Engineer: The target is the RelE toxin of the RelEB toxin-antitoxin system from Neorhizobium alkalisoli.

Target sequence: MQTVIQTSVFLAQSKRCGLSDDEIQEIVAVIAADPEGGALMAGTGGARKLRHAREGQGKSGGYRTIHYFGGGDIPVFALAIYGKNEKGNLSKS

Starting minibinder: MSLDEAVKLIIRRFRKALKEMAKSGGGKDNKEDIKIIKSPLKTAIKFRKGYRKGDKDAYKIYKA

Folding the sequences together gives this model.
């Protein structure tokens, strides 16, 4: 089981996607249970794109996370999250 | 390795990857890859700045 650093930017992005604290923790737990999950971004040394389905949502309603896993000696970093409506967010950040 | 050293390495690796994506050309696929990596790079940079200043709100720890 891996320790996950939930960065302040990741947490803010999660809130902008409409995720509750419980939903954020569930996403983080999925990452912690399988840090090598998702698709490795080539050349990054450990950045992975992972898709998370939302319960009760259609196939287009999920979220994607980017986390870094470089090996068991370092904690995992949760670095970004975005959903299908990211372009619909009118604020710049 | 400390968290500062870990995130410093992450930043270095992401910058290298971004440079390589830019060198590989300006195709549509490269533009999307560049866009995708920029957000986590900014996150790592902001984390490091907050961590180095002792900002306790810079992150939360999840322990399984």

Analyst: All structures and binding outcomes here are computed from a model's assessment of the interface, not measured.

Engineer: Suppose the binder takes Val7 to Ile, Ile36 to Glu, Pro40 to Leu and Tyr62 to Phe. On the target, the old residues touch, respectively, Phe77; Met41; Ile66 and Leu79; and Val4, Val28, Ala29 and Ala32. Would that be an upgrade?

Analyst: Yes, a predicted upgrade, making this the template for further substitutions. Glu36 forms a salt bridge with target Lys49, Leu40 adds target Met41, and Phe62 trades packing on target Val4 for Gln25. Charge pairing and fuller packing may both help.

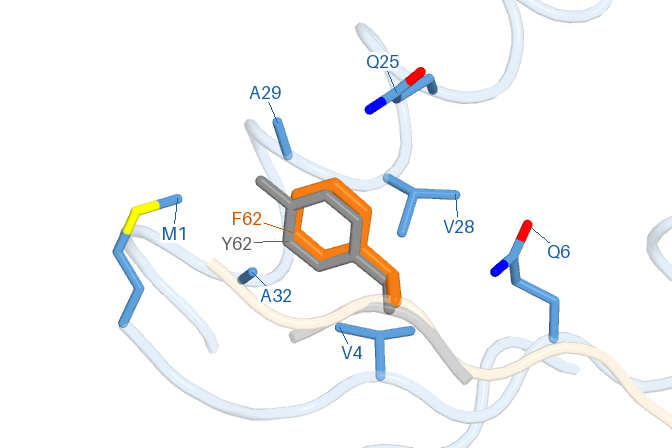
Binder Tyr62 to Phe, old side chain gray and new orange, with target residues including Val28 and Ala29 in blue. Throughout, dashed lines are the polar contacts of just the one model drawn; only those that persist from model to model count as bonds in the text.

Engineer: Is Leu9 to Phe with Ile10 to Val an upgrade over the template? Leu9 has no stable contact, while Ile10 touches target Tyr68 and Phe77.

Analyst: No, it's predicted to be a sideways move, so the template stays. Phe9 reaches target Tyr68 and Ile74, and Val10 keeps both partners, but binder Arg13 loses its hydrogen bond to target Tyr68. Gains and losses may cancel.

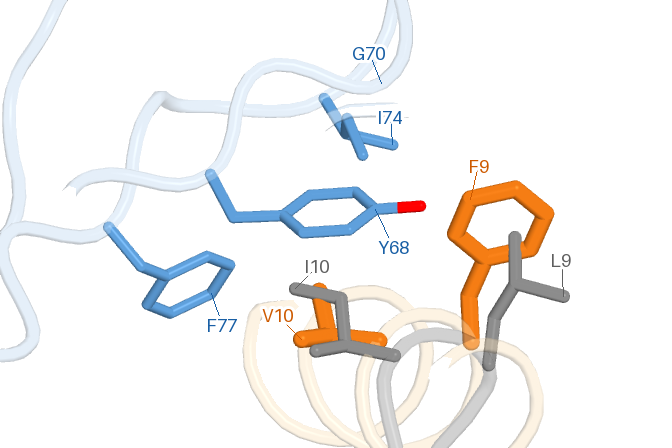
Binder Ile10 to Val and Leu9 to Phe, with target Tyr68, Ile74 and Phe77.

Engineer: Would ordering Phe14 to Tyr and Lys63 to Arg give me a better binder? Phe14 sits against target Thr44, Ala47, Tyr68 and Leu79; Lys63 grazes target Thr3.

Analyst: No, a far worse one is predicted. Both positions keep their partners, so the contacts don't explain it. Burying the tyrosine hydroxyl in a largely nonpolar site may be costly.

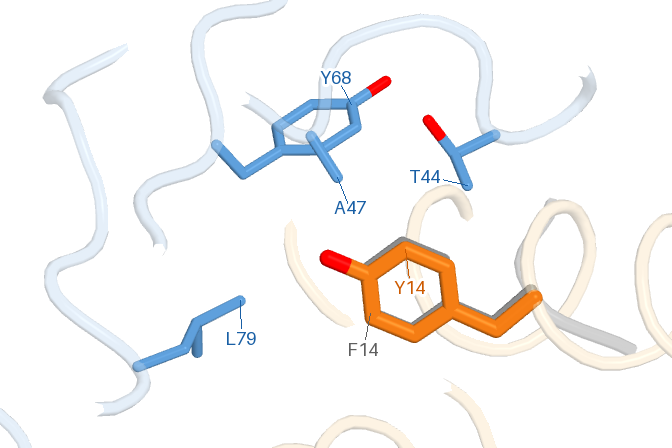
Binder Phe14 to Tyr, with target Thr44, Ala47, Tyr68 and Leu79.

Engineer: Is it true that Ile10 to Leu, Glu36 to Arg, Leu40 to Phe and Phe62 to His would leave binding unaffected? Their present target partners include Phe77, Lys49, Ile66 and Ala32, respectively.

Analyst: No, predicted binding drops sharply. Arg36 hydrogen-bonds to target Tyr82 but forfeits the salt bridge, and His62 loses target Gln25 and Ala32. Leu10 and Phe40 retain their partners. The reversed charge and more polar ring are plausible causes.

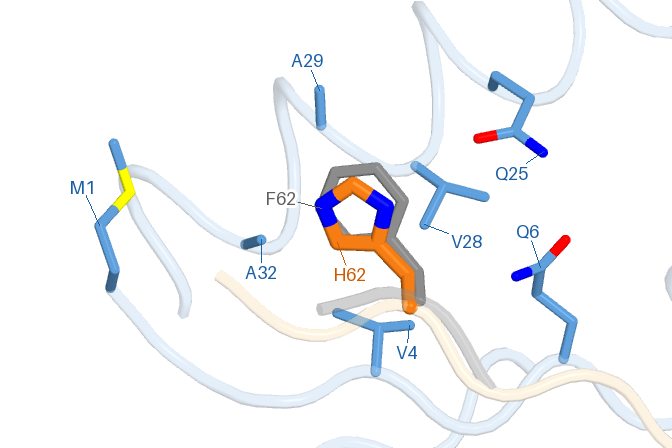
Binder Phe62 to His, with target Gln25, Val28, Ala29 and Ala32.

Engineer: What is the expected outcome of Ala6 to Ser, Ile10 to Val, Arg13 to Asn and Ile61 to Val? The first three contact the target's Tyr68 and Phe77 patch, while Ile61 skims its strand from Thr3 to Gln6.

Analyst: Binding is predicted to improve, and this variant becomes the template. Val61 settles against target Ile5, Asn13 preserves the hydrogen bond to target Tyr68, and binder Glu36 adds target Met41 and Ile66. Shorter side chains may allow closer seating, though no substitution is isolated.

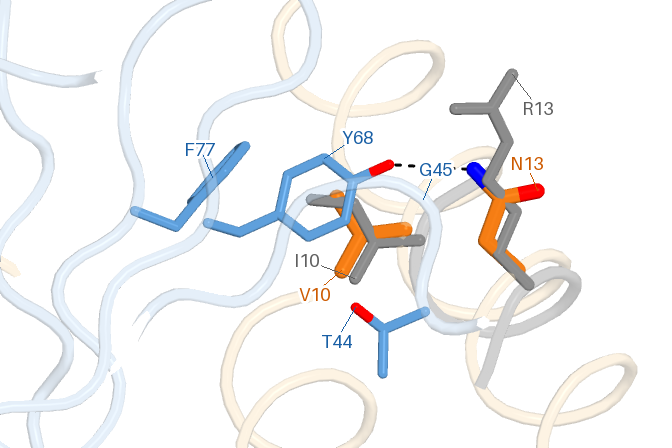
Binder Arg13 to Asn and Ile10 to Val, with target Thr44, Tyr68 and Phe77.

Engineer: Suppose someone swaps in Ala17 to Pro, Thr43 to Asp, Tyr59 to Arg and Ala64 to Tyr. In order, they now touch target Thr44; Thr7, Val9 and Leu79; Ile5; and Met1. Is that an upgrade?

Analyst: No, a large predicted downgrade, with no reliable placement of the binder to read contacts from. Proline may disrupt the first helix, and the new charges may suit their nonpolar neighbours poorly.

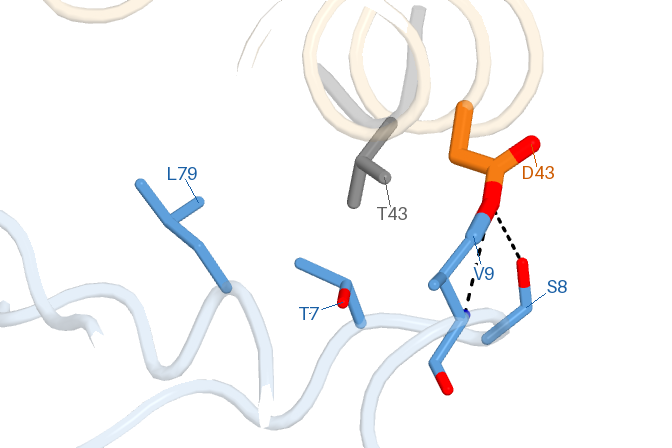
Binder Thr43 to Asp, with target Thr7, Val9 and Leu79.

Engineer: Are Glu36 to Tyr, Phe47 to Arg, Asp57 to Tyr and Lys60 to Arg an upgrade? Glu36 pairs with target Lys49, Phe47 covers target Ile5, Thr7 and Phe77, Asp57 brushes target Ser8, and Lys60 meets target Gln6 and Leu11.

Analyst: No, the model makes it a steep downgrade. Tyr36 rests on target Ile66 and Tyr82 without a salt bridge, and Arg47 exchanges its packing for a hydrogen bond to target Ser8. Both losses probably hurt.

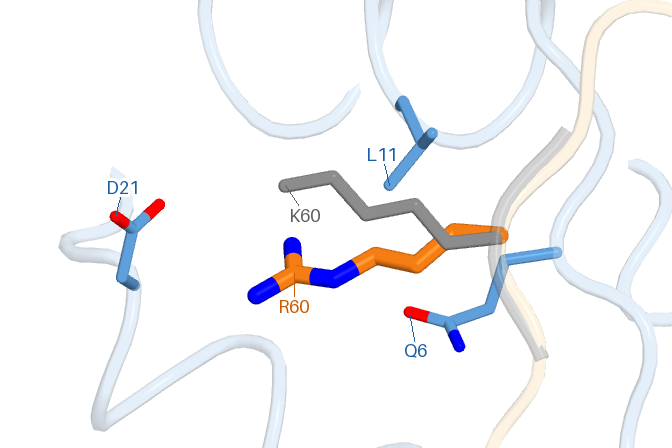
Binder Lys60 to Arg, with target Gln6, Leu11 and Asp21.

Engineer: Would Met1 to Ala, Leu3 to Ile, Val10 to Ile and Thr43 to Asn give me a better binder? Their respective target partners are Ile74; Ile5 and Phe77; Tyr68 and Phe77; and Thr7, Val9 and Leu79.

Analyst: No, a worse one by prediction. Ala1 hardly reaches target Ile74, and Ile3 loses target Ile5. Asn43 hydrogen-bonds to the target's Thr7 and Leu79 backbone, which perhaps fails to repay the lost packing.

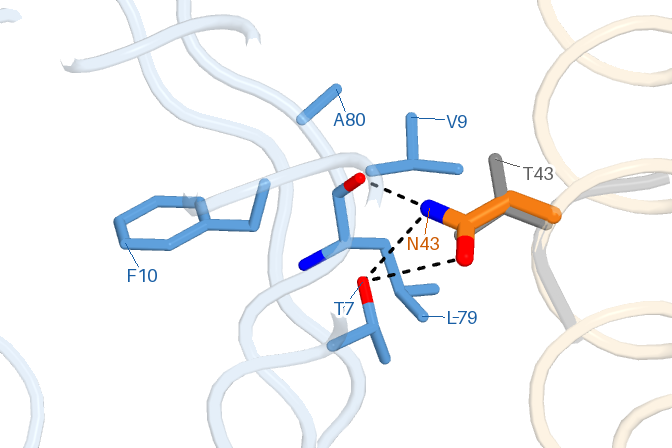
Binder Thr43 to Asn, with target Thr7, Val9 and Leu79.

Engineer: Would Val10 to Ile, Asp57 to Asn, Lys60 to Arg and Ala64 to Lys leave binding unaffected? They lie by target Phe77, Ser8, Gln6 and Met1, respectively.

Analyst: Yes, predicted binding is essentially unaffected, and the template stays. Arg60 gains a salt bridge to target Asp21 and more hydrogen bonding to target Gln6, while Lys64 only grazes target Met1. Surface polar contacts may earn little because water competes for them.

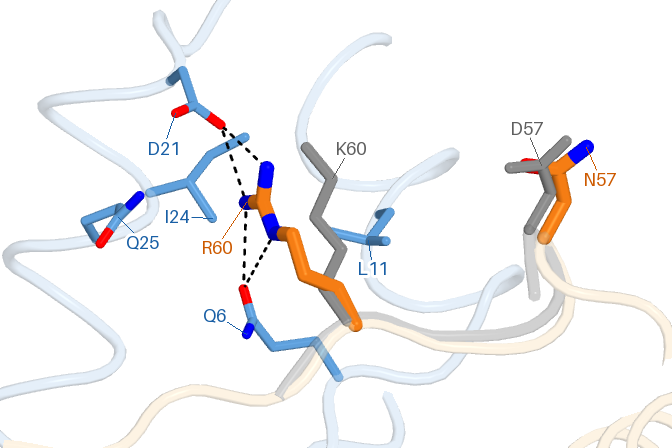
Binder Lys60 to Arg and Asp57 to Asn, with target Gln6, Leu11 and Asp21.

Engineer: What should I expect from Leu40 to Arg and Phe62 to Met? Leu40 touches target Met41, Ile66 and Leu79; Phe62 touches target Met1, Val28, Ala29 and Ala32.

Analyst: Diminished binding is expected. Arg40 hydrogen-bonds to the target's Leu79 backbone but leaves its Met41, and binder Glu36 loses its salt bridge. Met62's packing shrinks to target Val28 and Ala29. A charge in a hydrophobic patch and the missing ring could each contribute.

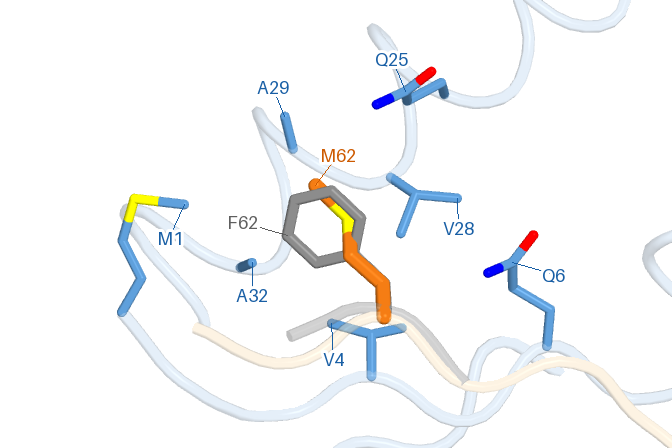
Binder Phe62 to Met, with target Val28, Ala29 and Ala32.

Engineer: Suppose we take Met1 to Trp, Ser6 to Phe, Ile7 to Phe and Thr43 to Val. Binder Met1 touches target Ile74, the next two target Phe77, and Thr43 target Thr7, Val9 and Leu79. Would that be an upgrade?

Analyst: No, a major computed downgrade. Phe6 and Phe7 reach more of the target, but Trp1 finds no stable partner, binder Leu3 loses target Ile5, and binder Val10 loses target Phe77. Val43 keeps its partners. The added bulk may displace the first helix.

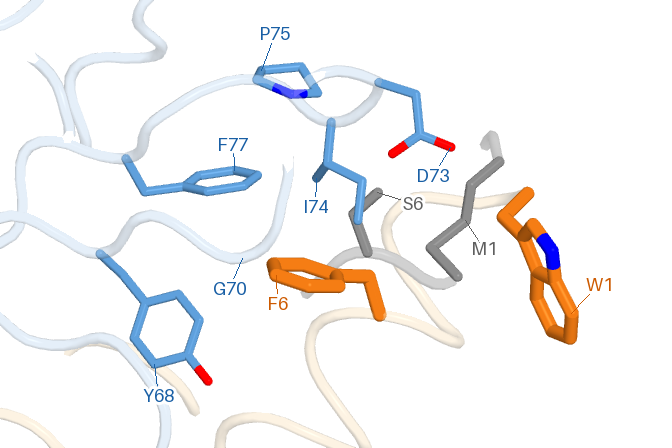
Binder Ser6 to Phe and Met1 to Trp, with target Tyr68, Ile74 and Phe77.

Engineer: Is Leu9 to Phe with Phe47 to Leu an upgrade? Leu9 still lacks a firm partner, and Phe47 covers target Ile5, Thr7 and Phe77.

Analyst: Yes, it's a predicted upgrade and the new template. Phe9 lies against target Tyr68 and Ile74, while Leu47 keeps the old ring's partners. Phe9 also appears in the earlier sideways move, so the gain may come from Leu47, or from Phe9 having Asn13 as its neighbour instead of Arg13.

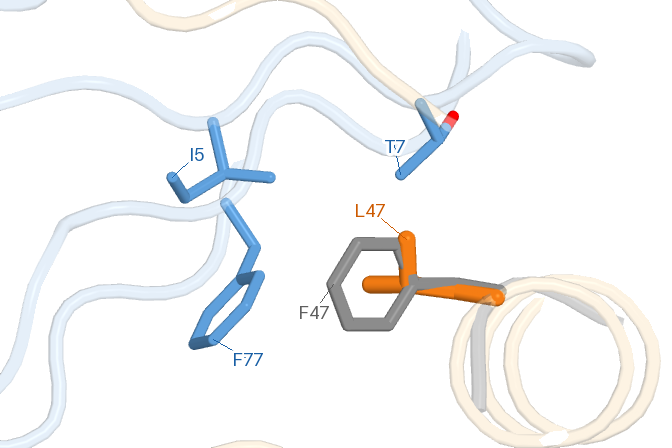
Binder Phe47 to Leu, with target Ile5, Thr7 and Phe77.

Engineer: Would ordering Ser6 to Thr, Ile7 to Ser, Ala58 to Ser and Lys60 to Tyr give me a better binder? The first two touch target Phe77; the others make backbone hydrogen bonds to target Ser8 and Gln6.

Analyst: No, the prediction is a worse binder. The backbone bonds survive, but Ser7 scarcely reaches target Phe77, Tyr60 loses target Leu11, and binder Leu3 loses target Ile5. Thinner hydrophobic packing is the likely cost.

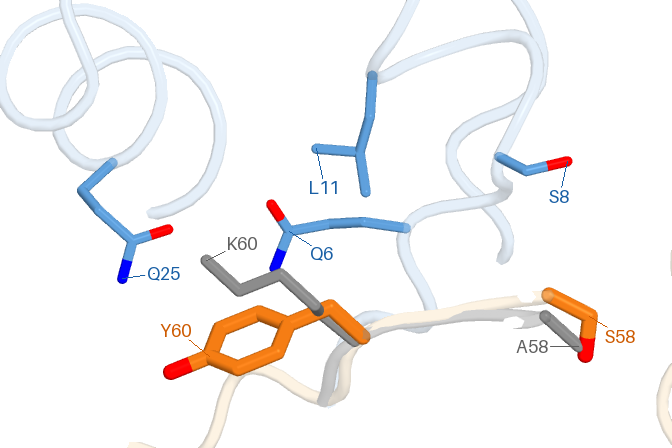
Binder Lys60 to Tyr and Ala58 to Ser, with target Gln6, Ser8 and Leu11.

Engineer: Is it true that Leu3 to Phe, Leu40 to Ile, Phe62 to Asn and Lys63 to Arg would leave binding unaffected? Their target partners include Ile5, Met41, Val28 and Thr3, respectively.

Analyst: No, modelled binding drops. Asn62 hydrogen-bonds to target Gln6 and Gln25 but gives up the ring's packing and the backbone bond to target Val4. Ile40 loses target Met41, although Phe3 adds target Pro75. A loosened strand end may be part of the reason.

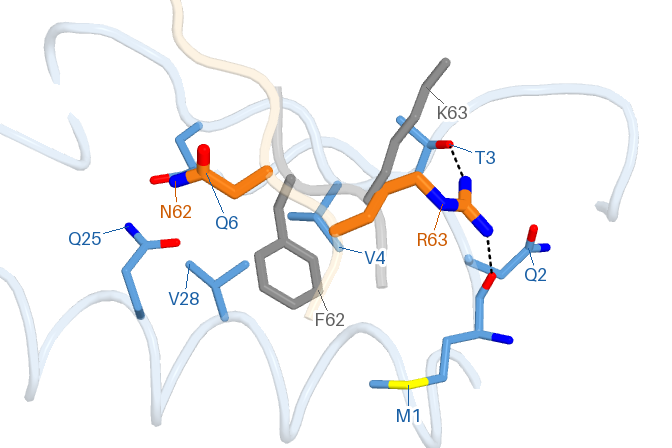
Binder Phe62 to Asn and Lys63 to Arg, with target Thr3, Val4, Gln6 and Gln25.

Engineer: What is the expected outcome of Asp4 to Leu and Lys56 to Pro? Neither binder residue consistently touches the target.

Analyst: Binding is expected to stay about the same, so the template stands. Neither replacement finds a partner, which may be why. Binder Leu47 slips off target Ile5 and Thr7 without an evident predicted cost.

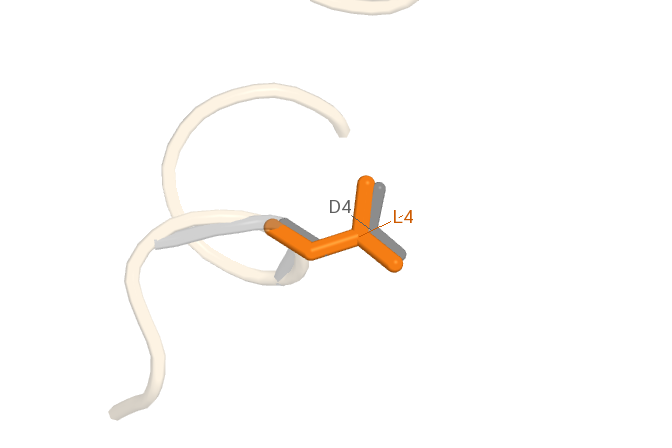
Binder Asp4 to Leu, with no target residue near enough to draw.

Engineer: Suppose someone swaps in Ile7 to Val, Phe14 to Tyr, Lys60 to Arg and Ala64 to Ser. These touch the target's Phe77, the site around its Ala47, its Gln6 and its Met1, respectively. Would that be an upgrade?

Analyst: No, a large predicted downgrade, though all their partners remain and Arg60 adds a hydrogen bond to target Gln6. Both Tyr14 variants fare badly, which strengthens the suspicion about the hydroxyl without isolating it.

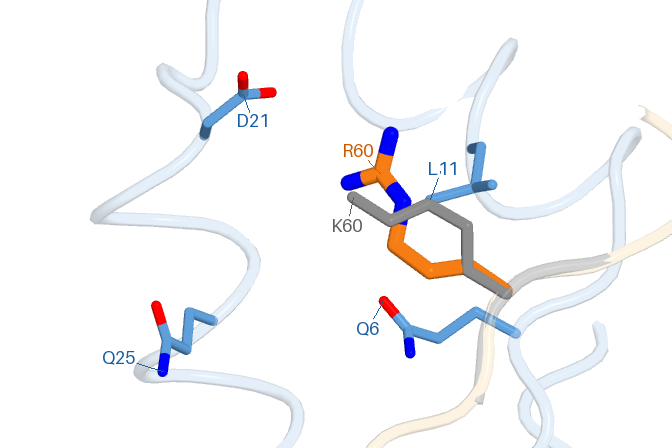
Binder Lys60 to Arg, with target Gln6, Leu11, Asp21 and Gln25.

Engineer: Are Ile7 to Tyr, Val10 to Phe, Ala17 to Thr and Ala58 to Asn an upgrade over the template? In order, they contact target Phe77; Tyr68 and Phe77; Thr44; and Ser8.

Analyst: No, a severe downgrade is predicted. Phe10 adds target Leu79 and Thr17 hydrogen-bonds to the target's Gly43 backbone, but binder Met1 and Ser6 lose target Ile74, and Leu3 loses target Ile5. Large rings may again pry up the start of the helix.

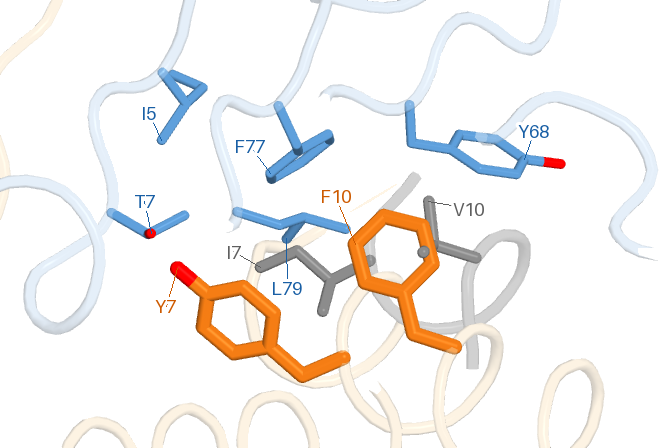
Binder Val10 to Phe and Ile7 to Tyr, with target Tyr68, Phe77 and Leu79.

Engineer: Would Phe9 to Trp, Phe14 to Asn, Ala17 to Glu and Leu40 to Met give me a better binder? Their target partners include Tyr68, Ala47, Thr44 and Ile66, respectively.

Analyst: No, a much worse one in the model. Asn14 only brushes target Thr44 and Tyr68, and Trp9 trades target Tyr68 for Gly70. Glu17 and Met40 add target Gly43 and Ala47, respectively, probably too little to replace the aromatic packing.

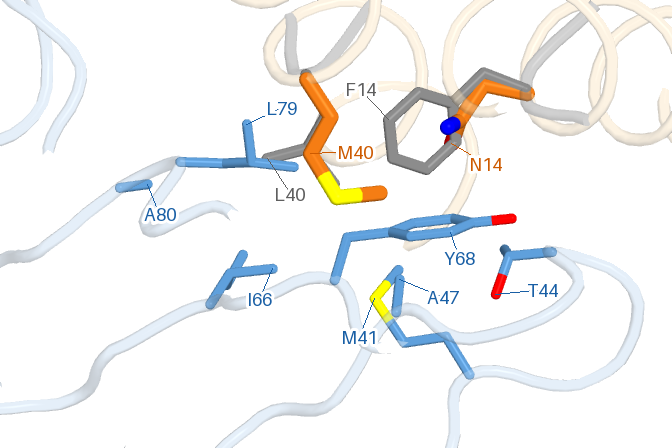
Binder Leu40 to Met and Phe14 to Asn, with target Met41, Ala47, Tyr68 and Leu79.

Engineer: Which design comes out best overall?

Analyst: The template that adds Leu9 to Phe and Phe47 to Leu, predicted to bind far better than the start: MSLDESIKFVIRNFRKALKEMAKSGGGKDNKEDIKEIKSLLKTAIKLRKGYRKGDKDAYKVFKA

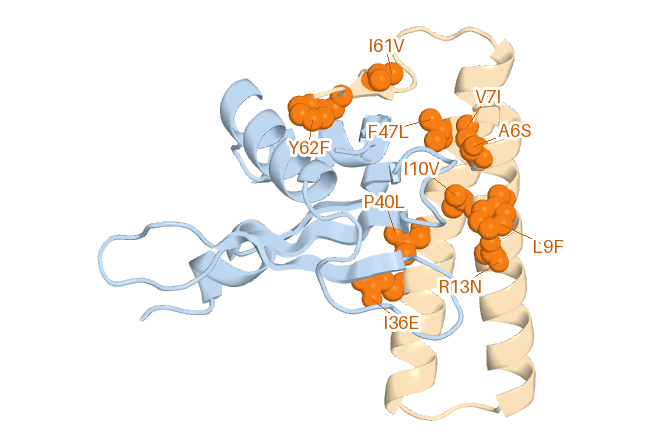
The final complex, target pale blue and binder pale orange, with side chains that differ from the start as orange spheres.

Engineer: What does this target want from a binder?

Analyst: The predictions favor closely fitted hydrophobic packing, though grouped substitutions make each preference an inference. On the binder's first helix, they favor Leu3 and Ile7 against target Phe77, small residues at 6, 10 and 17, Phe9 and a hydrogen-bonding Asn13 by target Tyr68, and Phe14 against target Ala47 and Leu79.

On the second helix, they favor acidic Glu36 opposite target Lys49, Leu40 across target Met41, Ile66 and Leu79, compact Thr43, and nonpolar Leu47. Binder residues 58, 60 and 62 pair backbones with target Ser8, Gln6 and Val4, while Tyr59 and Val61 cover target Ile5 and Phe62 meets the target helix around Val28.

They argue against Tyr or Asn at binder position 14, large rings at 6, 7 and 10, charges at 40, 43 and 47, and giving up Glu36 or Phe62. Extra hydrogen bonds do not appear to make up for lost nonpolar packing.